Side-chain substitutions in a minibinder against a Clp ATPase C-terminal domain

The site on this bacterial Clp ATPase C-terminal domain-containing protein poses a problem of mixed chemistry. Its helices and loops place leucines and aromatic rings beside charged groups, many of them acidic, so a binder must cover nonpolar surface while accommodating groups that are costly to remove from water.

Target sequence: MELSALTVEDYKRILTQPEHAITKQYAALLKTDNILLQFTDDALTAIAQYAYQANETSENIGARRLHTIMENLLEDISFNAGGDYPLTKVEVDEAYVREHVSKAYKDEDLQRFIL

Starting 70-residue minibinder: GKSIDEMTADELLEEMGKKFKPEPRLEKKYKKLLKTLDKIKDDEHAPLYVETYGKLMLRRYERIMARKNQ

Computed backbone of the complex, before any changes:
């Protein structure tokens, strides 16, 4: 019996579930950098759509995929903000997600086919 | 040396402690980070948060230090 692939709705649930939501935990971590991180609903859907392309069947493996996507999204935010200075509000929208994740997926896909 | 991308969650925390402790502003941030991680320790994915956030923090630290050494 083959396991079914995680759906976009599964990834979105993992991102936003009431307890231990990935988005809330990263917001708490970035708050230590004086960054108030927020996501629009369209951004969350886009993140889930990109994670869905990996065709994963396990929530543990799917969650790791979401964390990799988060790393790509947060790198520029982390580089441009921080310190003990005034809190900076950063809102991640759909356009931001598509700009930063699509480049990462191109590089990842290329390495998979070359290796 | 071991690259940041190759470090485990525990190695990343140790490296942040070494680099942040001598600077009071960074040490304060490191202590806040440890408190935040303690709040999520029951999450089975807690090491993934450390891996991701630790890499981001160390990369930022190294970029800042590279600019100062120019």
């Amino acid at each position: 019996m083959e396991l079914s692939a995680l759906t976009v709705e599964d990834y979105k649930r993992i991102l936003t579930q009431p307890e231990h939501a990935i988005t809330k935990q990263y917001a708490a971590l970035l708050k230590t950098d004086n960054i108030l991180l927020q996501f629009t609903d369209d951004a969350l859907t886009a993140i889930a759509q990109y994670a869905y392309q990996a065709n994963e069947t396990s929530e543990n493996i799917g969650a790791r995929r979401l964390h990799t996507i988060m790393e790509n999204l947060l790198e520029d935010i982390s580089f441009n903000a921080g310190g003990d200075y005034p809190l900076t509000k950063v809102e991640v929208d759909e356009a931001y997600v598509r700009e930063h994740v699509s480049k990462a997926y191109k590089d990842e896909d290329l390495q998979r086919f070359i290796l | 040396g071991k690259s940041i991308d190759e470090m485990t969650a525990d190695e990343l925390l140790e490296e942040m402690g070494k680099k942040f402790k001598p600077e009071p502003r960074l040490e304060k941030k490191y202590k806040k980070l440890l408190k935040t991680l303690d709040k999520i320790k029951d999450d089975e994915h807690a090491p993934l948060y450390v891996e991701t956030y630790g890499k981001l923090m160390l990369r930022r630290y190294e970029r800042i230090m590279a600019r100062k050494n120019q």

All structures and outcomes described here are computed predictions that no measurement has verified. Each trial makes one substitution in the running best, which is initially the starting design.

Trial 1 makes R60K in binder helix 3, where the arginine rests on target F79 and hydrogen-bonds to the backbone of S78 and A81. There is reason to expect that R60K makes binding stronger, and it is carried forward. The lysine keeps these contacts and adds a salt bridge to target D33, while binder R59 gains one to target E75. The compact ammonium group probably fits better between the acid and the backbone carbonyls.

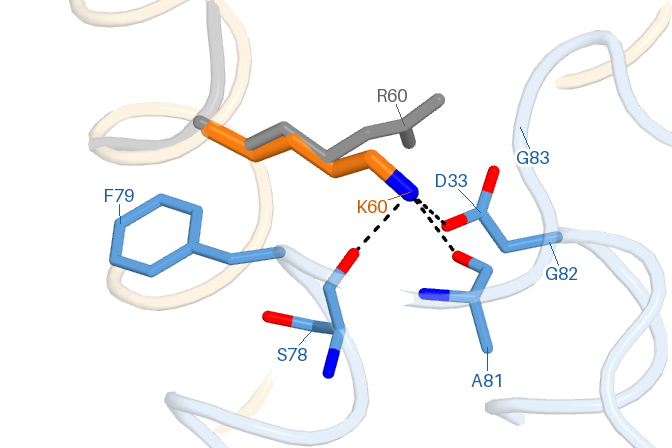
R60K near target D33, S78, F79 and A81, with the old side chain gray, the new one orange and target residues blue. Here and below, any dashes link polar atoms that lie close in one sampled model; only those that persist from model to model count as bonds in the text.

Trial 2 makes E51W in helix 3, replacing a glutamate paired with target R64. Introducing E51W lowers the predicted affinity. The tryptophan only grazes target E71. Although binder K55 gains a salt bridge to that residue, this apparently does not repay the lost pairing with R64.

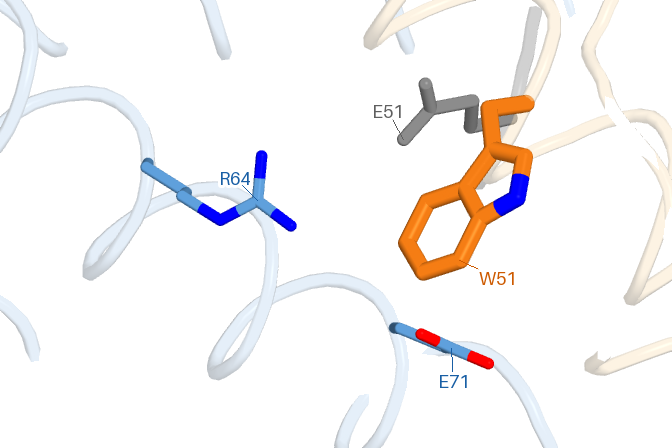
E51W with target R64 and E71.

Trial 3 makes Y49I in helix 3, where the tyrosine lies among target I22, Q25, Y26, L29 and H67. Owing to Y49I, the modelled complex weakens. Isoleucine retains most of these neighbours but no longer reaches L29, suggesting that a short, branched side chain fills the space less well.

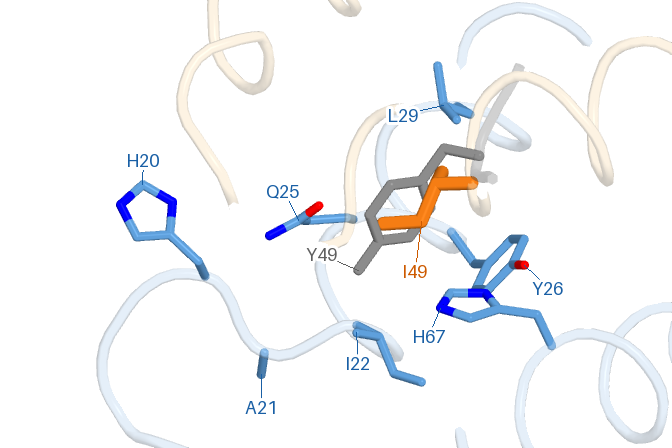
Y49I with target I22, Q25, Y26, L29 and H67.

Trial 4 makes M57Q in helix 3, where the methionine lies against target D33. The M57Q variant is predicted to bind more strongly and becomes the running best. Glutamine hydrogen-bonds to D33, probably giving the carboxylate a better partner than methionine, which is similar in size but has no side-chain donor.

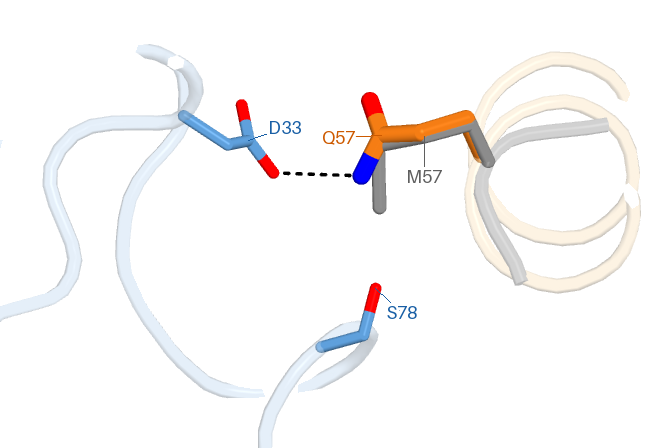
M57Q with target D33 and S78.

Trial 5 makes K29R in helix 2, where the lysine touches target T32 and forms a salt bridge with D33. The K29R complex is computed to hold about as tightly as the running best, so the lysine stays. Arginine keeps the bridge, adds one to target D84 and hydrogen-bonds to the G83 backbone. Lost packing against T32 and D33 may offset these gains.

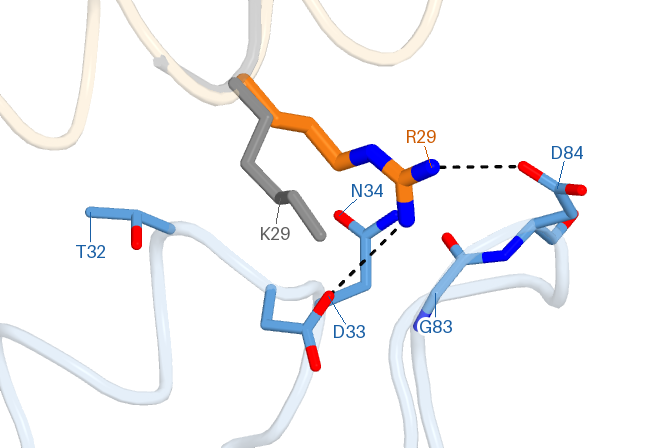
K29R with target T32, D33, G83 and D84.

Trial 6 makes T36F in helix 2, where the threonine sits against target A28 and L29. T36F can be expected to make binding weaker. The ring additionally reaches target Q25, but binder L37 and I40 lose their contacts with target L29 and Q25, respectively. Its bulk seems to hold these neighbours off the surface.

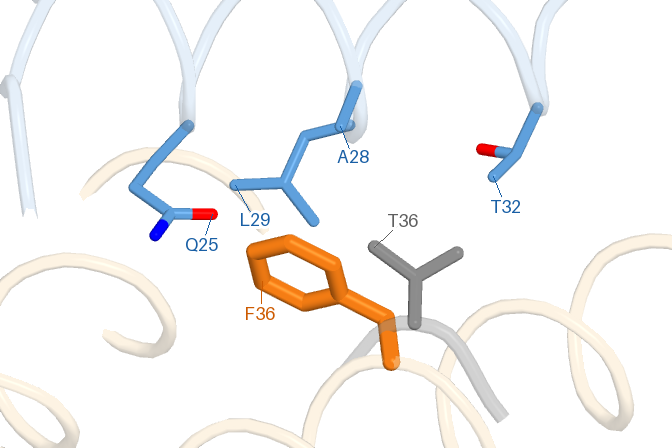
T36F with target Q25, A28, L29 and T32.

Trial 7 makes R63D in helix 3, where the arginine leans on target F79. Introducing R63D reduces the computed affinity. Aspartate still touches F79, so the local contacts explain little, though a negative charge may be unwelcome near this acidic part of the target.

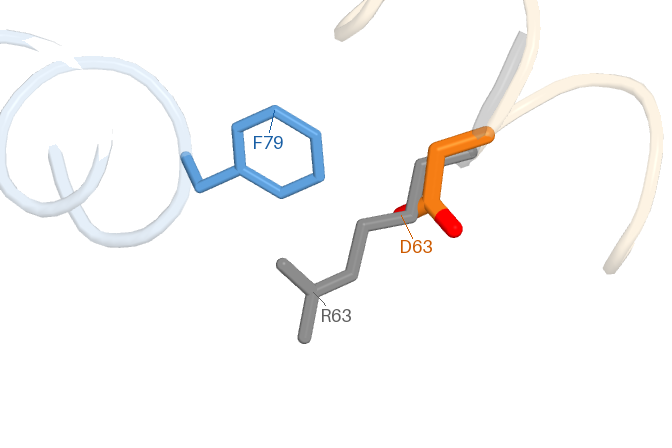
R63D with target F79.

Trial 8 makes K60R, restoring arginine where lysine engages target D33, F79 and the backbone of S78 and A81. Owing to K60R, the predicted complex weakens greatly. Arginine bonds to the backbone of target S78 and G82 but forms no salt bridge to D33. As in trial 1, that bridge is the likely advantage of lysine.

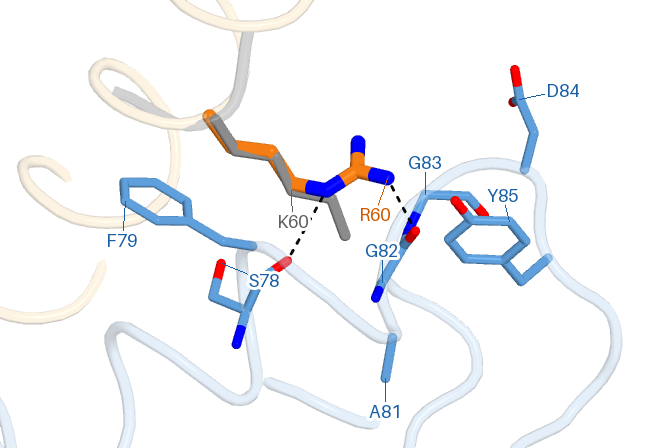
K60R with target S78, F79, A81 and G82.

Trial 9 makes D43H in the loop between binder helices 2 and 3, where the aspartate touches and hydrogen-bonds to target H20. The D43H variant is predicted to bind far less strongly. Histidine finds no lasting contact with the target, which probably leaves this end of the interface poorly anchored.

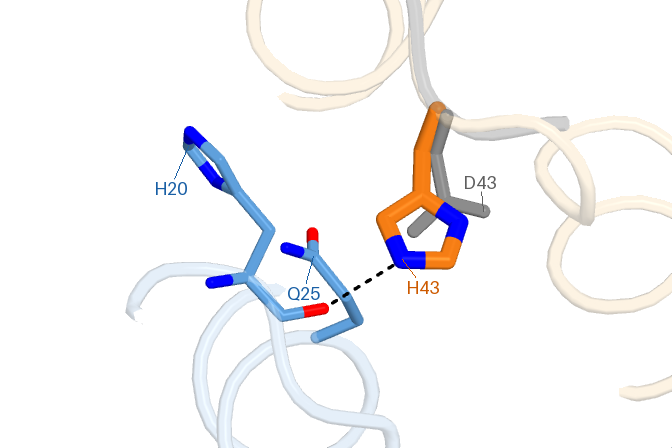
D43H with target H20 and Q25.

Trial 10 makes D43F, replacing the same partner of target H20. The modelled D43F complex is about as tight as the running best, and the aspartate is retained. Phenylalanine lies against target H20 and Q25, while binder H45 gains a hydrogen bond to target N60. The bond to H20 thus appears replaceable if the loop keeps other contacts.

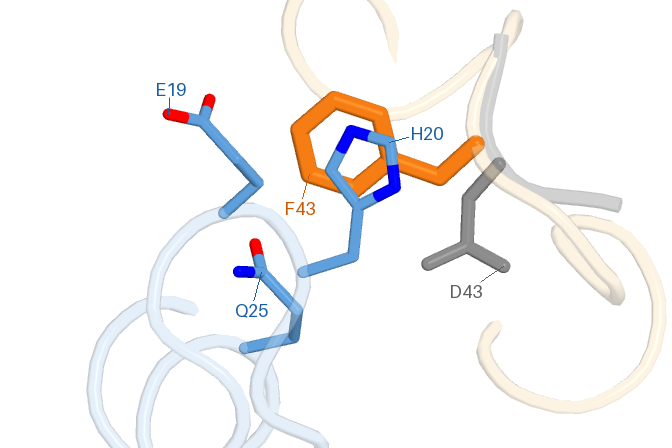
D43F with target E19, H20 and Q25.

Trial 11 makes Y53H in helix 3, where the tyrosine covers target L29 and L30 and hydrogen-bonds to T32 and the L29 backbone. There is reason to expect that Y53H makes binding much weaker. Histidine still meets the leucines but loses the hydrogen bonds, and binder Q57 loses its bond to target D33. The smaller ring presumably cannot match the reach of the tyrosine hydroxyl.

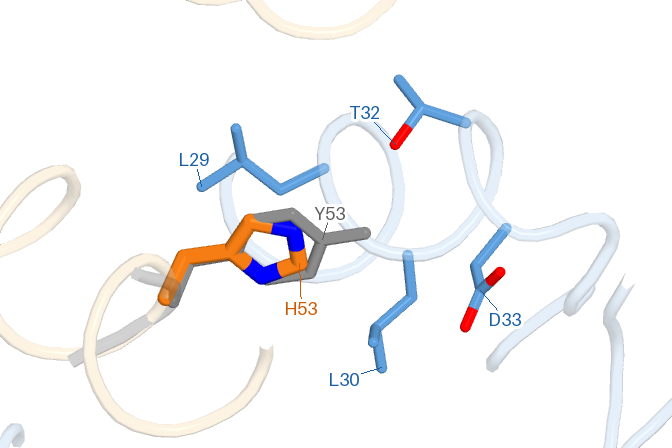
Y53H with target L29, L30, T32 and D33.

Trial 12 makes L37N in helix 2, where the leucine meets target L29. Introducing L37N sharply lowers the predicted affinity. Asparagine makes no stable target contact, and binder T36, I40 and D43 each lose an interaction. A polar group here seems to loosen the whole neighbouring stretch.

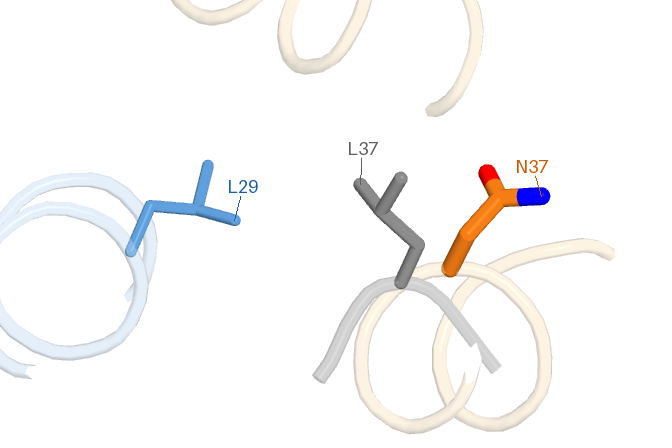
L37N with target L29.

Trial 13 makes Y49W, returning to the tyrosine surrounded by target I22, Q25, Y26, L29 and H67. With Y49W, the computed complex weakens substantially. Tryptophan keeps Q25, L29 and H67 but loses I22 and Y26. Since isoleucine also falls short, this pocket appears to select for shape rather than for bulk or hydrophobicity alone.

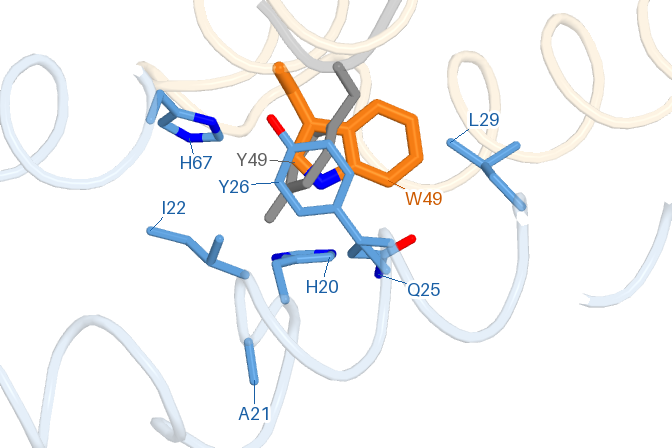
Y49W with target I22, Q25, Y26, L29 and H67.

Trial 14 makes R25H in helix 2, where the arginine forms a salt bridge with target D84. The R25H variant is expected to bind about as strongly and is not adopted. Histidine only brushes D84, suggesting that this charge pair with a target loop contributes little.

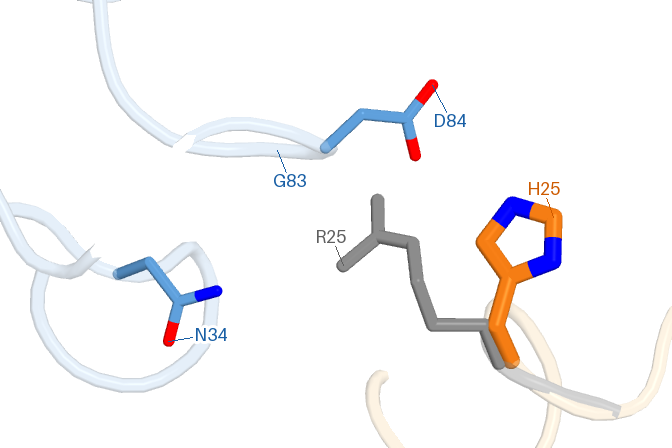
R25H with target N34, G83 and D84.

Trial 15 makes L56Y in helix 3, where the leucine nestles against target L74 and E75. The L56Y complex is predicted to be far less tight than the running best. Tyrosine instead contacts target L30, I77 and S78 and hydrogen-bonds to D33. Binder D43 and E51 lose target H20 and R64, respectively, so the larger ring may shift how the whole binder sits.

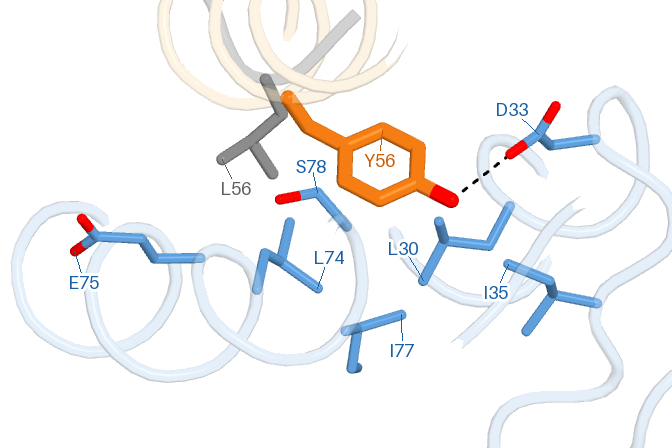
L56Y with target L30, D33, L74, E75, I77 and S78.

Trial 16 makes L48E in helix 3, where the leucine lies along target R64 and H67. L48E can be expected to weaken binding. Glutamate keeps only H67, and binder E51 loses its salt bridge to target R64. The leucine probably helps position that arginine through nonpolar contact, which another acid does not reproduce.

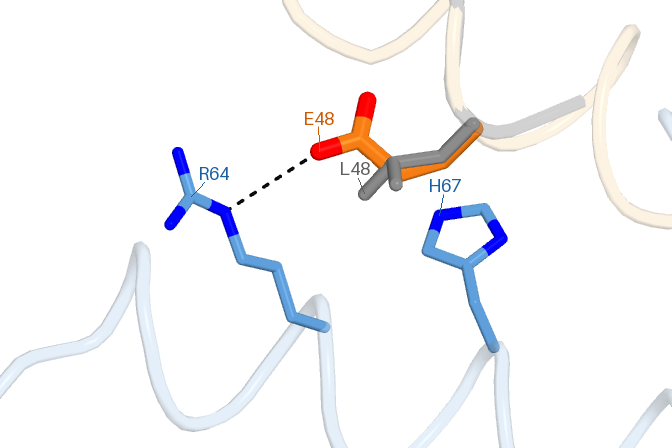
L48E with target R64 and H67.

Trial 17 makes L33R in helix 2, where the leucine has only glancing contact with target L29 and T32. Introducing L33R greatly lowers the modelled affinity. Arginine forms a salt bridge with target D33, but binder R25 and K29 lose packing contacts. It may crowd an acid already served by binder K29, Q57 and K60.

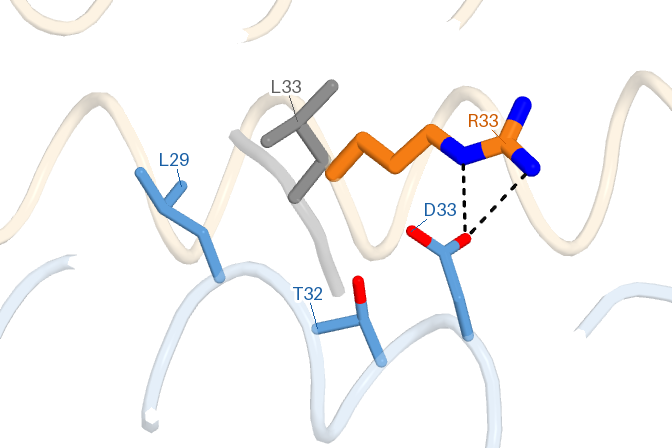
Binder L33R with target L29, T32 and D33.

Trial 18 makes K32L in helix 2, where the lysine rests against target T32. With K32L, the predicted complex stays about as stable as before, and the running best is unchanged. Leucine makes the same contact, which suggests that the lysine's carbon chain matters more here than its charge.

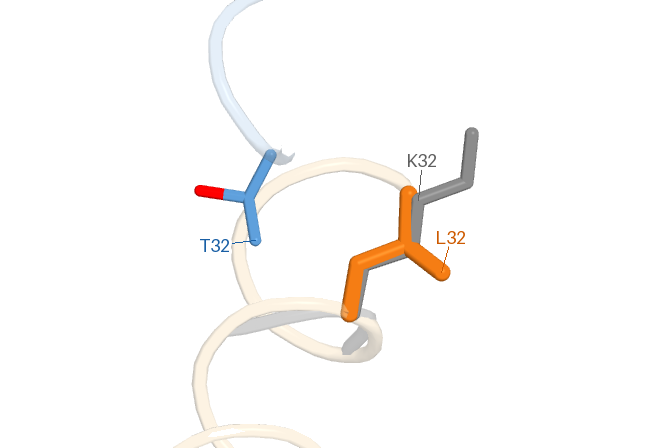
Binder K32L with target T32.

The best design overall carries R60K and M57Q. It is predicted to bind far better than the starting design, and its interface is modelled with confidence.

Final sequence: GKSIDEMTADELLEEMGKKFKPEPRLEKKYKKLLKTLDKIKDDEHAPLYVETYGKLQLRKYERIMARKNQ

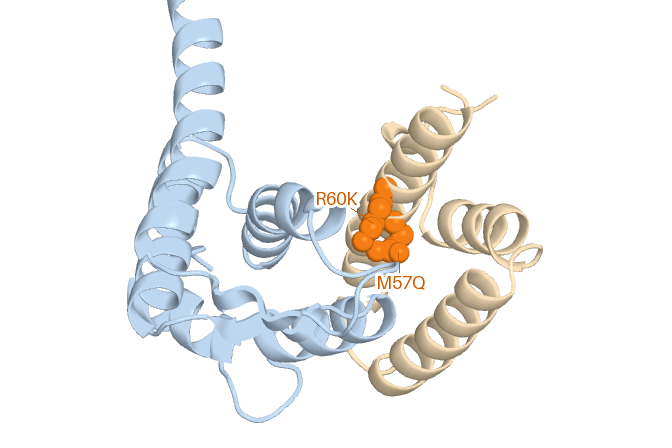
The final complex, with the target pale blue, the binder pale orange and the R60K and M57Q side chains as orange spheres.

The predictions favor a closely fitted nonpolar core with polar partners for target D33. On the binder, the core calls for tyrosine at 49 to span target I22 to L29, tyrosine at 53 to combine packing with hydrogen bonds, and leucines at 37, 48 and 56. Target D33 is best served by glutamine at binder position 57 and lysine at 60. The predictions also favor an acid at 51 opposite target R64, leucine at 33, a small residue at 36, and a side chain at 43 that stays in contact with target H20. Binder positions 25, 29 and 32 tolerate the alternatives tried.

The changes to avoid, on these predictions, are added bulk at binder positions 36, 49 and 56, shorter side chains at 49 and 53, polar or charged replacements for the leucines at 33, 37 and 48, and an acid at 63. A new hydrogen bond or salt bridge appears to help only when the core packing survives.